# Side-chain swaps in a minibinder against CsgE

The starting design is a helical minibinder of 91 residues that sits against strands and loops of CsgE, a bacterial curli production assembly/transport component. All structures and outcomes here are computed, not measured.

Target sequence: MRRLLVLALLLLFARPAGVDARRSETEPYRYEQVWGSVIRLLRADYGFPVRDRDRDVGYVLFDYVDRGRSHPGNVQLVRVREGRQEKVRVTLNIPAMPSYIEGMVLERLSRKLRAEFGEPLPPPPEEAPVEEPEEDEDEGEGAADDES

Starting design: MSLFDVLYRESKELRAAYREIKREARRLGVSEEVLELMRQIVAEMLEIMNAYYLRYLRLGDNPENRARLSRDLREVRATFARRARAIVARR

Co-folded model of the target and the binder:
Amino acid sequence: MRRLLVLALLLLFARPAGVDARRSETEPYRYEQVWGSVIRLLRADYGFPVRDRDRDVGYVLFDYVDRGRSHPGNVQLVRVREGRQEKVRVTLNIPAMPSYIEGMVLERLSRKLRAEFGEPLPPPPEEAPVEEPEEDEDEGEGAADDES
Amino acid sequence: MSLFDVLYRESKELRAAYREIKREARRLGVSEEVLELMRQIVAEMLEIMNAYYLRYLRLGDNPENRARLSRDLREVRATFARRARAIVARR
């Protein structure tokens, strides 16, 4: 049966690769806010070159520069839902640096989000059976054509 | 040539395949829910690519490991393409 193949794939994902070499934070902001702040944090605040970025899939490749040496890094942004609130999980990897460096960058991102957008909005009230306007489709920021 | 260069190249190829299939899916009129599922799958595949990269980086950056990484990442991309096309075919 195919259970053995699934188990083999799960073992490749869940165990040896371990995510302990990388750091994640979940940010309670809209995806577009987090994406923009990540790019500005890396390029403007740190001055790190961004080699590649893909807003649609939430992927950024950059150079972490330390004392004139460049070290490859990447960021992944994934939309997650916790209850009724949409959040963004940000995962940062800079393999050549200690994990506390990844933590410091993520902490600075959180401060930047608060500075740029204020306190996150509270989650919407849960399960109130009230009549809501059905106009979310055009408000979803989907009209933003983010290019490279 | 480095393990990072292999990751960089293969992640670009994965994302190019995603965009091509997404464009085709839109022409076929698939729902936004299907398109969002496809986006979640490509993000998952990028996480898998990064996990392979980190594993080989710990083992050492040498020509043999670069070739192994390249082979493994191409298989991840092929898996994505098969899953994405199957989803589009079912609409």
């Amino acid at each position: 049966m195919r259970r053995l193949l699934v188990l083999a794939l799960l073992l490749l994902f869940a165990r040896p690769a371990g995510v302990d070499a990388r750091r994640s934070e979940t940010e309670p902001y809209r995806y577009e806010q987090v994406w923009g702040s990540v790019i500005r944090l890396l390029r403007a605040d740190y001055g790190f070159p961004v080699r590649d970025r893909d807003r649609d899939v939430g992927y950024v490749l950059f150079d972490y520069v330390d004392r004139g040496r460049s070290h490859p890094g990447n960021v992944q942004l994934v939309r997650v839902r916790e209850g009724r609130q949409e959040k963004v999980r940000v995962t940062l990897n800079i393999p050549a640096m200690p994990s506390y460096i990844e933590g410091m960058v993520l902490e600075r991102l959180s401060r930047k989000l608060r500075a740029e957008f204020g306190e996150p909005l509270p989650p919407p009230p849960e399960e109130a059976p009230v009549e809501e306007p059905e106009e979310d489709e055009d408000e979803g920021e989907g009209a933003a054509d983010d290019e490279s | 040539m480095s393990l990072f260069d292999v990751l960089y190249r293969e992640s670009k190829e994965l994302r190019a395949a995603y965009r091509e299939i997404k464009r085709e899916a839109r022409r076929l009129g698939v729902s936004e829910e299907v398109l969002e599922l496809m986006r979640q799958i490509v993000a998952e595949m990028l996480e898998i690519m990064n996990a392979y990269y980190l594993r080989y980086l710990r083992l050492g950056d040498n020509p043999e490991n670069r070739a192994r990484l390249s082979r493994d990442l191409r298989e991840v991309r092929a898996t994505f393409a098969r899953r994405a096309r199957a989803i589009v075919a079912r609409r």

On the binder's first helix, F4, Y8 and S11 lie over a patch around target Y59, L61 and P72. Binder R15, Y18, R19 and K22 face the target's acidic D52, D54 and D56.

On the second helix, binder V42 and L46 meet target V57, while binder L54 and L57 rest on target P95. Binder E47 forms a salt bridge with target R89, and binder N50 hydrogen-bonds to target N74.

Each candidate is made from the working design, the best so far, and compared with it. All swaps are in the binder.

## R19→Y

Problem: Briefly, what does R19→Y do to predicted binding?

Solution: It improves it. On the first helix, arginine forms a salt bridge with target D54. Tyrosine hydrogen-bonds to that residue instead and lies against both it and target D56. The added packing may help, though the pose also shifts and binder R39 gains a salt bridge with target D56. The swap is kept.

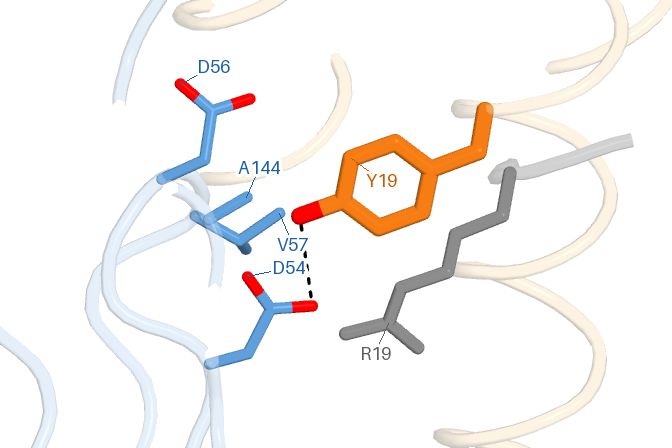
R19→Y beside target D54, D56 and V57, with the old side chain gray, the new one orange and target residues blue. Here and below, any dashes link polar atoms that lie close in one sampled model; the text counts only contacts that most of the models share.

## K12→Y and L46→K

Problem: Do K12→Y and L46→K cost us anything in predicted binding?

Solution: Yes, some binding is lost. Binder K12 only grazes target D52, whereas tyrosine meets target R51, L61 and P72 and hydrogen-bonds to target D63. Binder position 46 trades packing against target V57 and Y59 for salt bridges with target D52 and D54, in a different pose. Losing a hydrophobic contact may outweigh these gains, but neither swap is tested alone. Both are dropped.

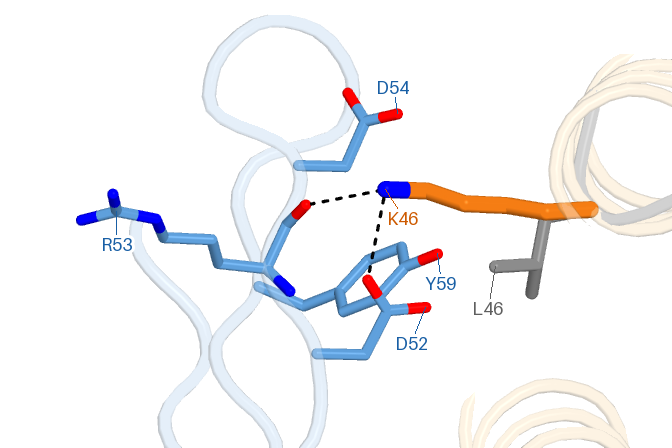
L46→K with target D52, R53, D54 and Y59, the old binder overlaid on the new pose.

## K12→E

Problem: Up, down or flat: where does K12→E send predicted binding?

Solution: Down, by a lot. Lysine brushes target D52, while glutamate finds no lasting partner. The pose shifts, binder F4 leaves target L61, and binder R39 loses its salt bridge with target D56. Repulsion from the acidic patch is a plausible cause. K12 stays.

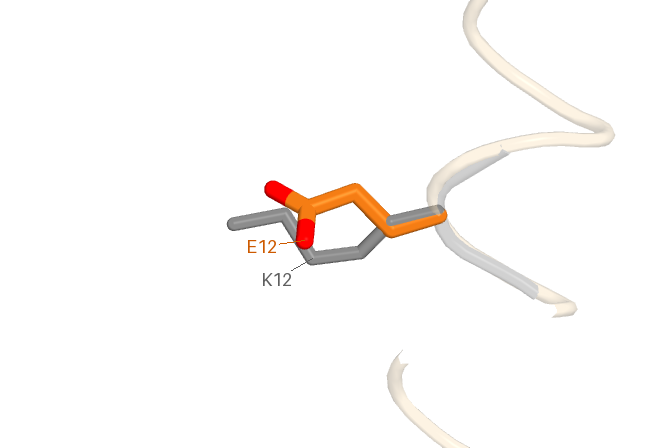
K12→E, with no target residue near enough to draw.

## E20→R

Problem: Is the E20→R candidate predicted to bind more tightly than the working design?

Solution: No, about as tightly. The pose shifts, but neither side chain at this first-helix position holds a contact with the target. E20 stays.

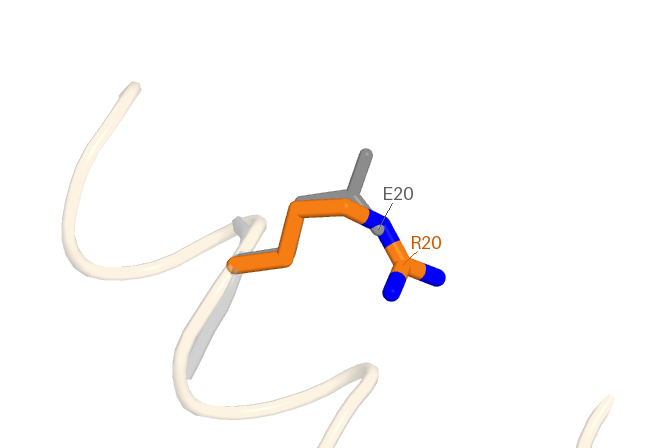
E20→R, with no target residue in drawing range.

## A43→V

Problem: How does A43→V stack up against the working design on predicted binding?

Solution: Ahead of it. On the second helix, alanine makes a backbone hydrogen bond to target Q76. Valine instead nestles against target V57 and V78, hydrophobic neighbours that probably suit its larger, branched side chain. The pose shifts, costing binder Y19 its packing and binder R39 its salt bridge with target D56. The swap is kept.

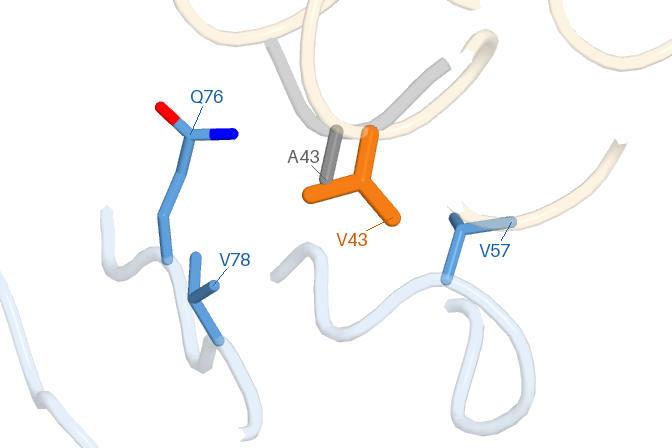
A43→V among target V57, Q76 and V78.

## L57→V and S70→A

Problem: Do L57→V and S70→A improve predicted recognition of the target?

Solution: No, recognition is essentially unaffected. Valine still reaches target P95, as leucine does, and binder L54 picks up target N93. Binder position 70, on the third helix, has no stable contact in either form. Neither swap is kept.

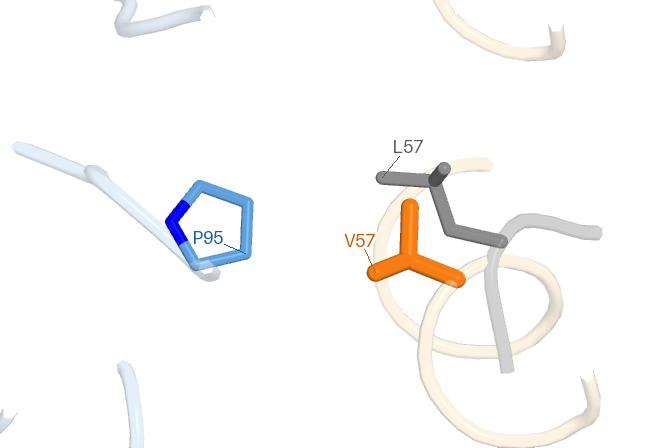
L57→V next to target P95.

## S11→Y and V42→R

Problem: Briefly, what do S11→Y and V42→R do to predicted binding?

Solution: They impair it severely. Serine touches target Y59, and tyrosine extends this to target D52 and L61. Arginine retains valine's contact with target V57 and adds a salt bridge to target D54. Meanwhile, binder R15 loses its hold on both those residues. The larger side chains may crowd it out, though the blame cannot be divided between them. Both are dropped.

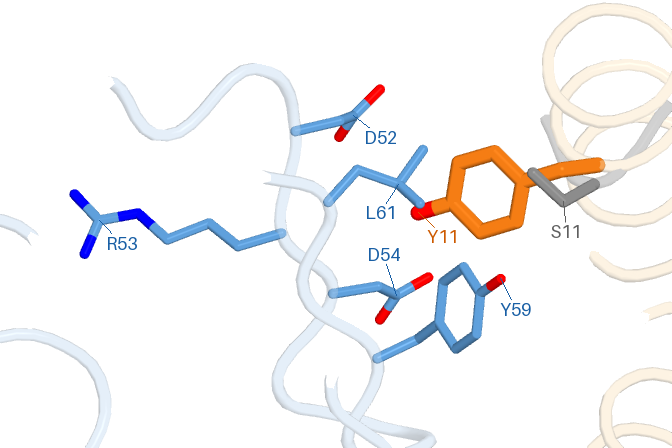
S11→Y with target D52, R53, D54, Y59 and L61.

## E20→R alongside V43

Problem: With binder V43 now in place, does E20→R cost any predicted binding?

Solution: No cost; binding holds about level. Again, neither glutamate nor arginine engages the target steadily, which may be why reversing the charge matters so little. E20 stays.

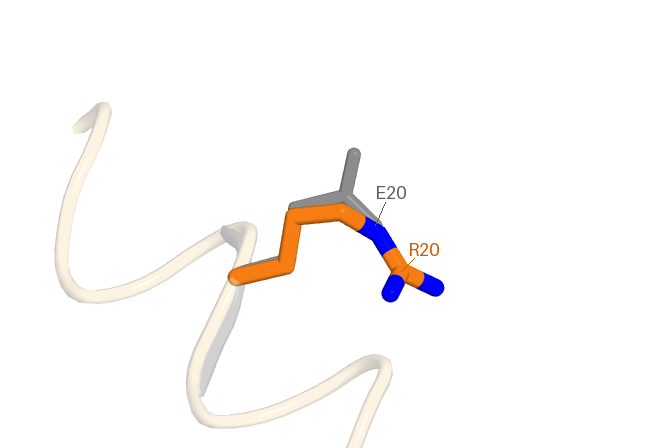
E20→R in the design carrying V43, with no target residue close enough to show.

## Y52→H

Problem: Up, down or flat: how does Y52→H affect modelled binding?

Solution: Roughly flat. The pose moves, but neither ring at this second-helix position makes a persistent contact with the target. The binder keeps Y52.

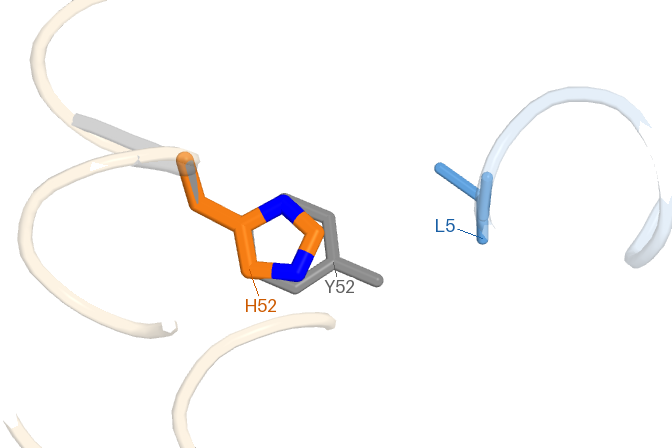
Y52→H shown with target L5.

## F4→Q

Problem: Is the F4→Q candidate expected to bind more tightly than the working design?

Solution: No, far less tightly. Phenylalanine, near the start of the first helix, lies against target R51, L61 and P72, of which glutamine retains only P72. As the pose shifts, binder R39 and V43 come away from target R79 and V78. The nonpolar ring appears to anchor the binder in a way a polar amide cannot. F4 stays.

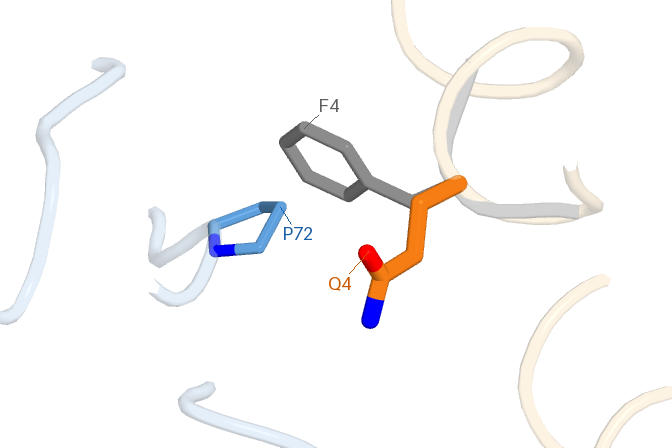
F4→Q beside target P72.

## M38→L

Problem: How does M38→L stack up against the working design on computed binding?

Solution: Roughly level. One hydrophobic side chain replaces another on the second helix, and neither has a regular partner on the target. M38 stays.

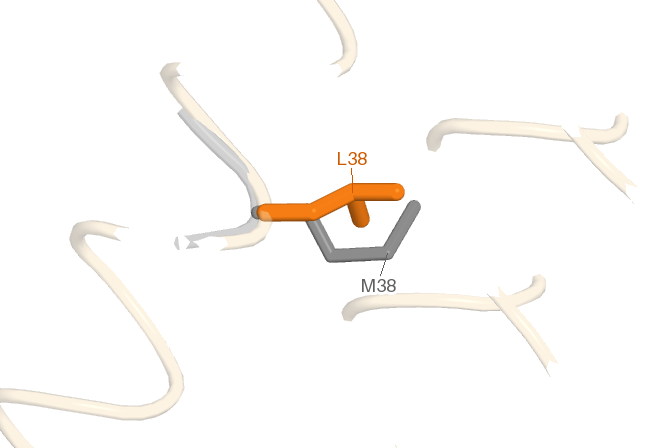
M38→L, with no target residue near enough to appear.

## Y8→G and Q40→E

Problem: Do Y8→G and Q40→E confer better predicted recognition of the target?

Solution: Yes, recognition improves. Tyrosine rests against target D52 and L61, whereas glycine only skims L61. Binder position 40 has no lasting contact before or after. The contacts do not explain the gain, and glycine usually destabilizes a helix. Neither swap can be credited alone, and both are kept.

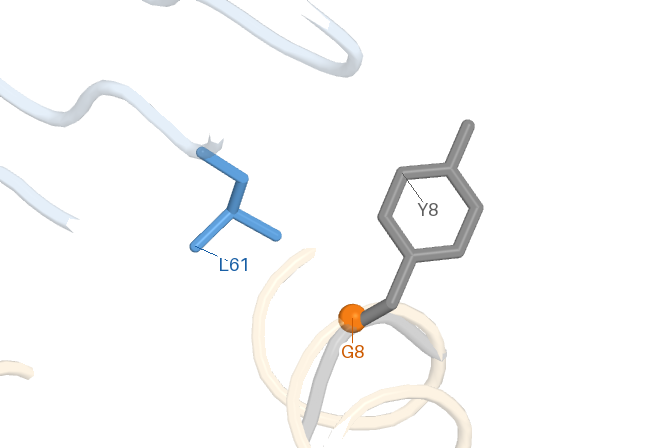
Y8→G beside target L61.

## E47→R

Problem: Briefly, what does E47→R do to modelled binding?

Solution: It impairs it. On the second helix, glutamate's salt bridge with target R89 gives way to one between arginine and target D20. The exchange seems unequal, perhaps because it puts a positive charge near target R89. E47 stays.

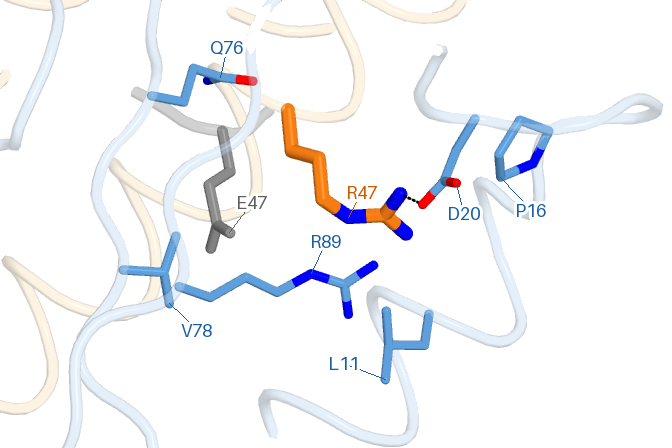
E47→R with target residues including D20, Q76, V78 and R89.

## V42→A and E75→A

Problem: Do V42→A and E75→A cost us anything in predicted binding?

Solution: No real cost; binding holds. Alanine at binder position 42 scarcely reaches target V57, which valine presses against. Binder position 75, on the third helix, makes no firm contact either way. The valine's packing seems dispensable, at least in this pairing. Neither swap is kept.

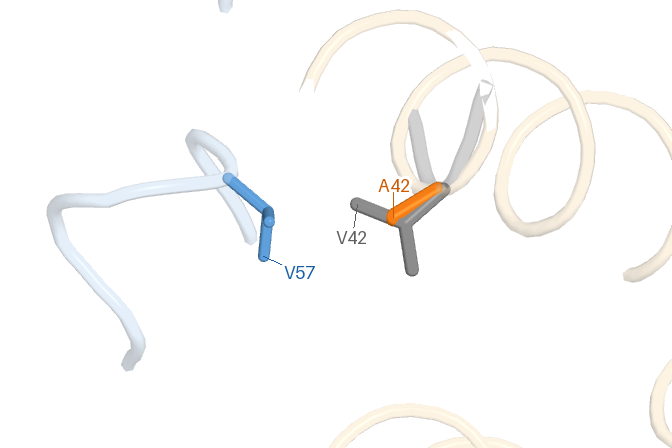
V42→A next to target V57.

## E75→K

Problem: Up, down or flat: where does E75→K take predicted binding?

Solution: About flat. Neither glutamate nor lysine settles against the target, so the charge here appears to matter little. E75 stays.

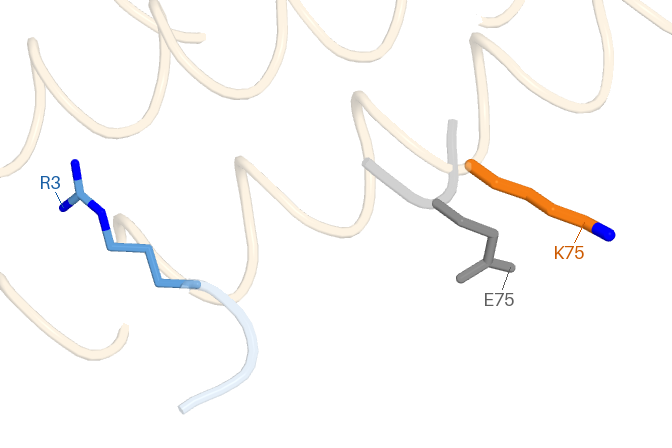
E75→K shown with target R3.

## Y53→M

Problem: Is the Y53→M candidate predicted to bind more tightly than the working design?

Solution: No, less tightly. On the second helix, tyrosine lightly touches target P72, N74 and P95, while methionine brushes only P95. The pose shifts: binder F4 gains target G73, N74 and P95, but binder L46 leaves target Y59. The rigid ring may help seat the binder despite its faint contacts. Y53 stays.

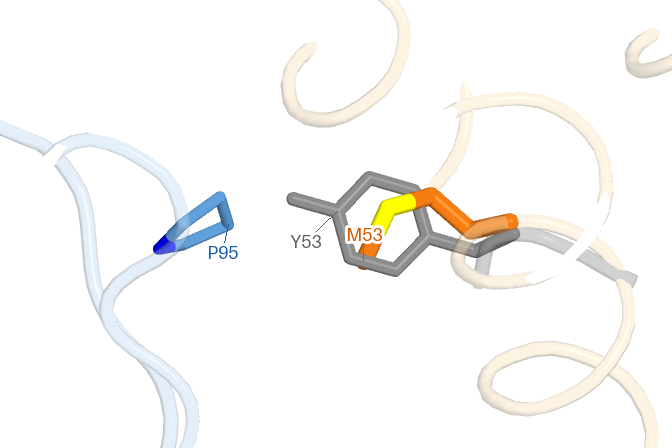
Y53→M beside target P95.

## The resulting design

The best design overall carries Y8→G, R19→Y, Q40→E and A43→V. Its predicted binding is far better than the starting design's, and its interface is modelled with confidence.

Final sequence: MSLFDVLGRESKELRAAYYEIKREARRLGVSEEVLELMREIVVEMLEIMNAYYLRYLRLGDNPENRARLSRDLREVRATFARRARAIVARR

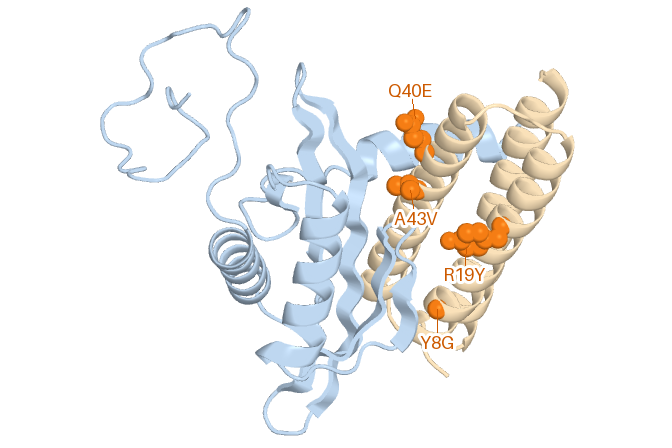
The whole complex, with the target pale blue, the binder pale orange and side chains changed from the start as orange spheres.

## What CsgE wants from a binder

The predictions favor hydrophobic packing from both contacting helices: phenylalanine at binder position 4 against target L61 and P72, valine at 43 against target V57 and V78, and probably leucine at 46 against target V57 and Y59. Binder L54 and L57 cover target P95, and tyrosine is preferred to methionine at binder position 53.

Toward the target's acidic D52, D54 and D56, the favored design presents positive R15 and K22 and hydrogen-bonding Y18 and Y19, with tyrosine outdoing arginine at 19. It also keeps glutamate at 47 for target R89 and asparagine at 50 for target N74. Binder R15, Y18, K22, N50 and L54 are never swapped, so their roles rest on modelled contacts alone.

The predictions argue against glutamine at binder position 4, a negative charge at 12 and a positive one at 47. They also disfavor tyrosine at 11 together with arginine at 42, and tyrosine at 12 together with lysine at 46, pairs that add new contacts while displacing established ones.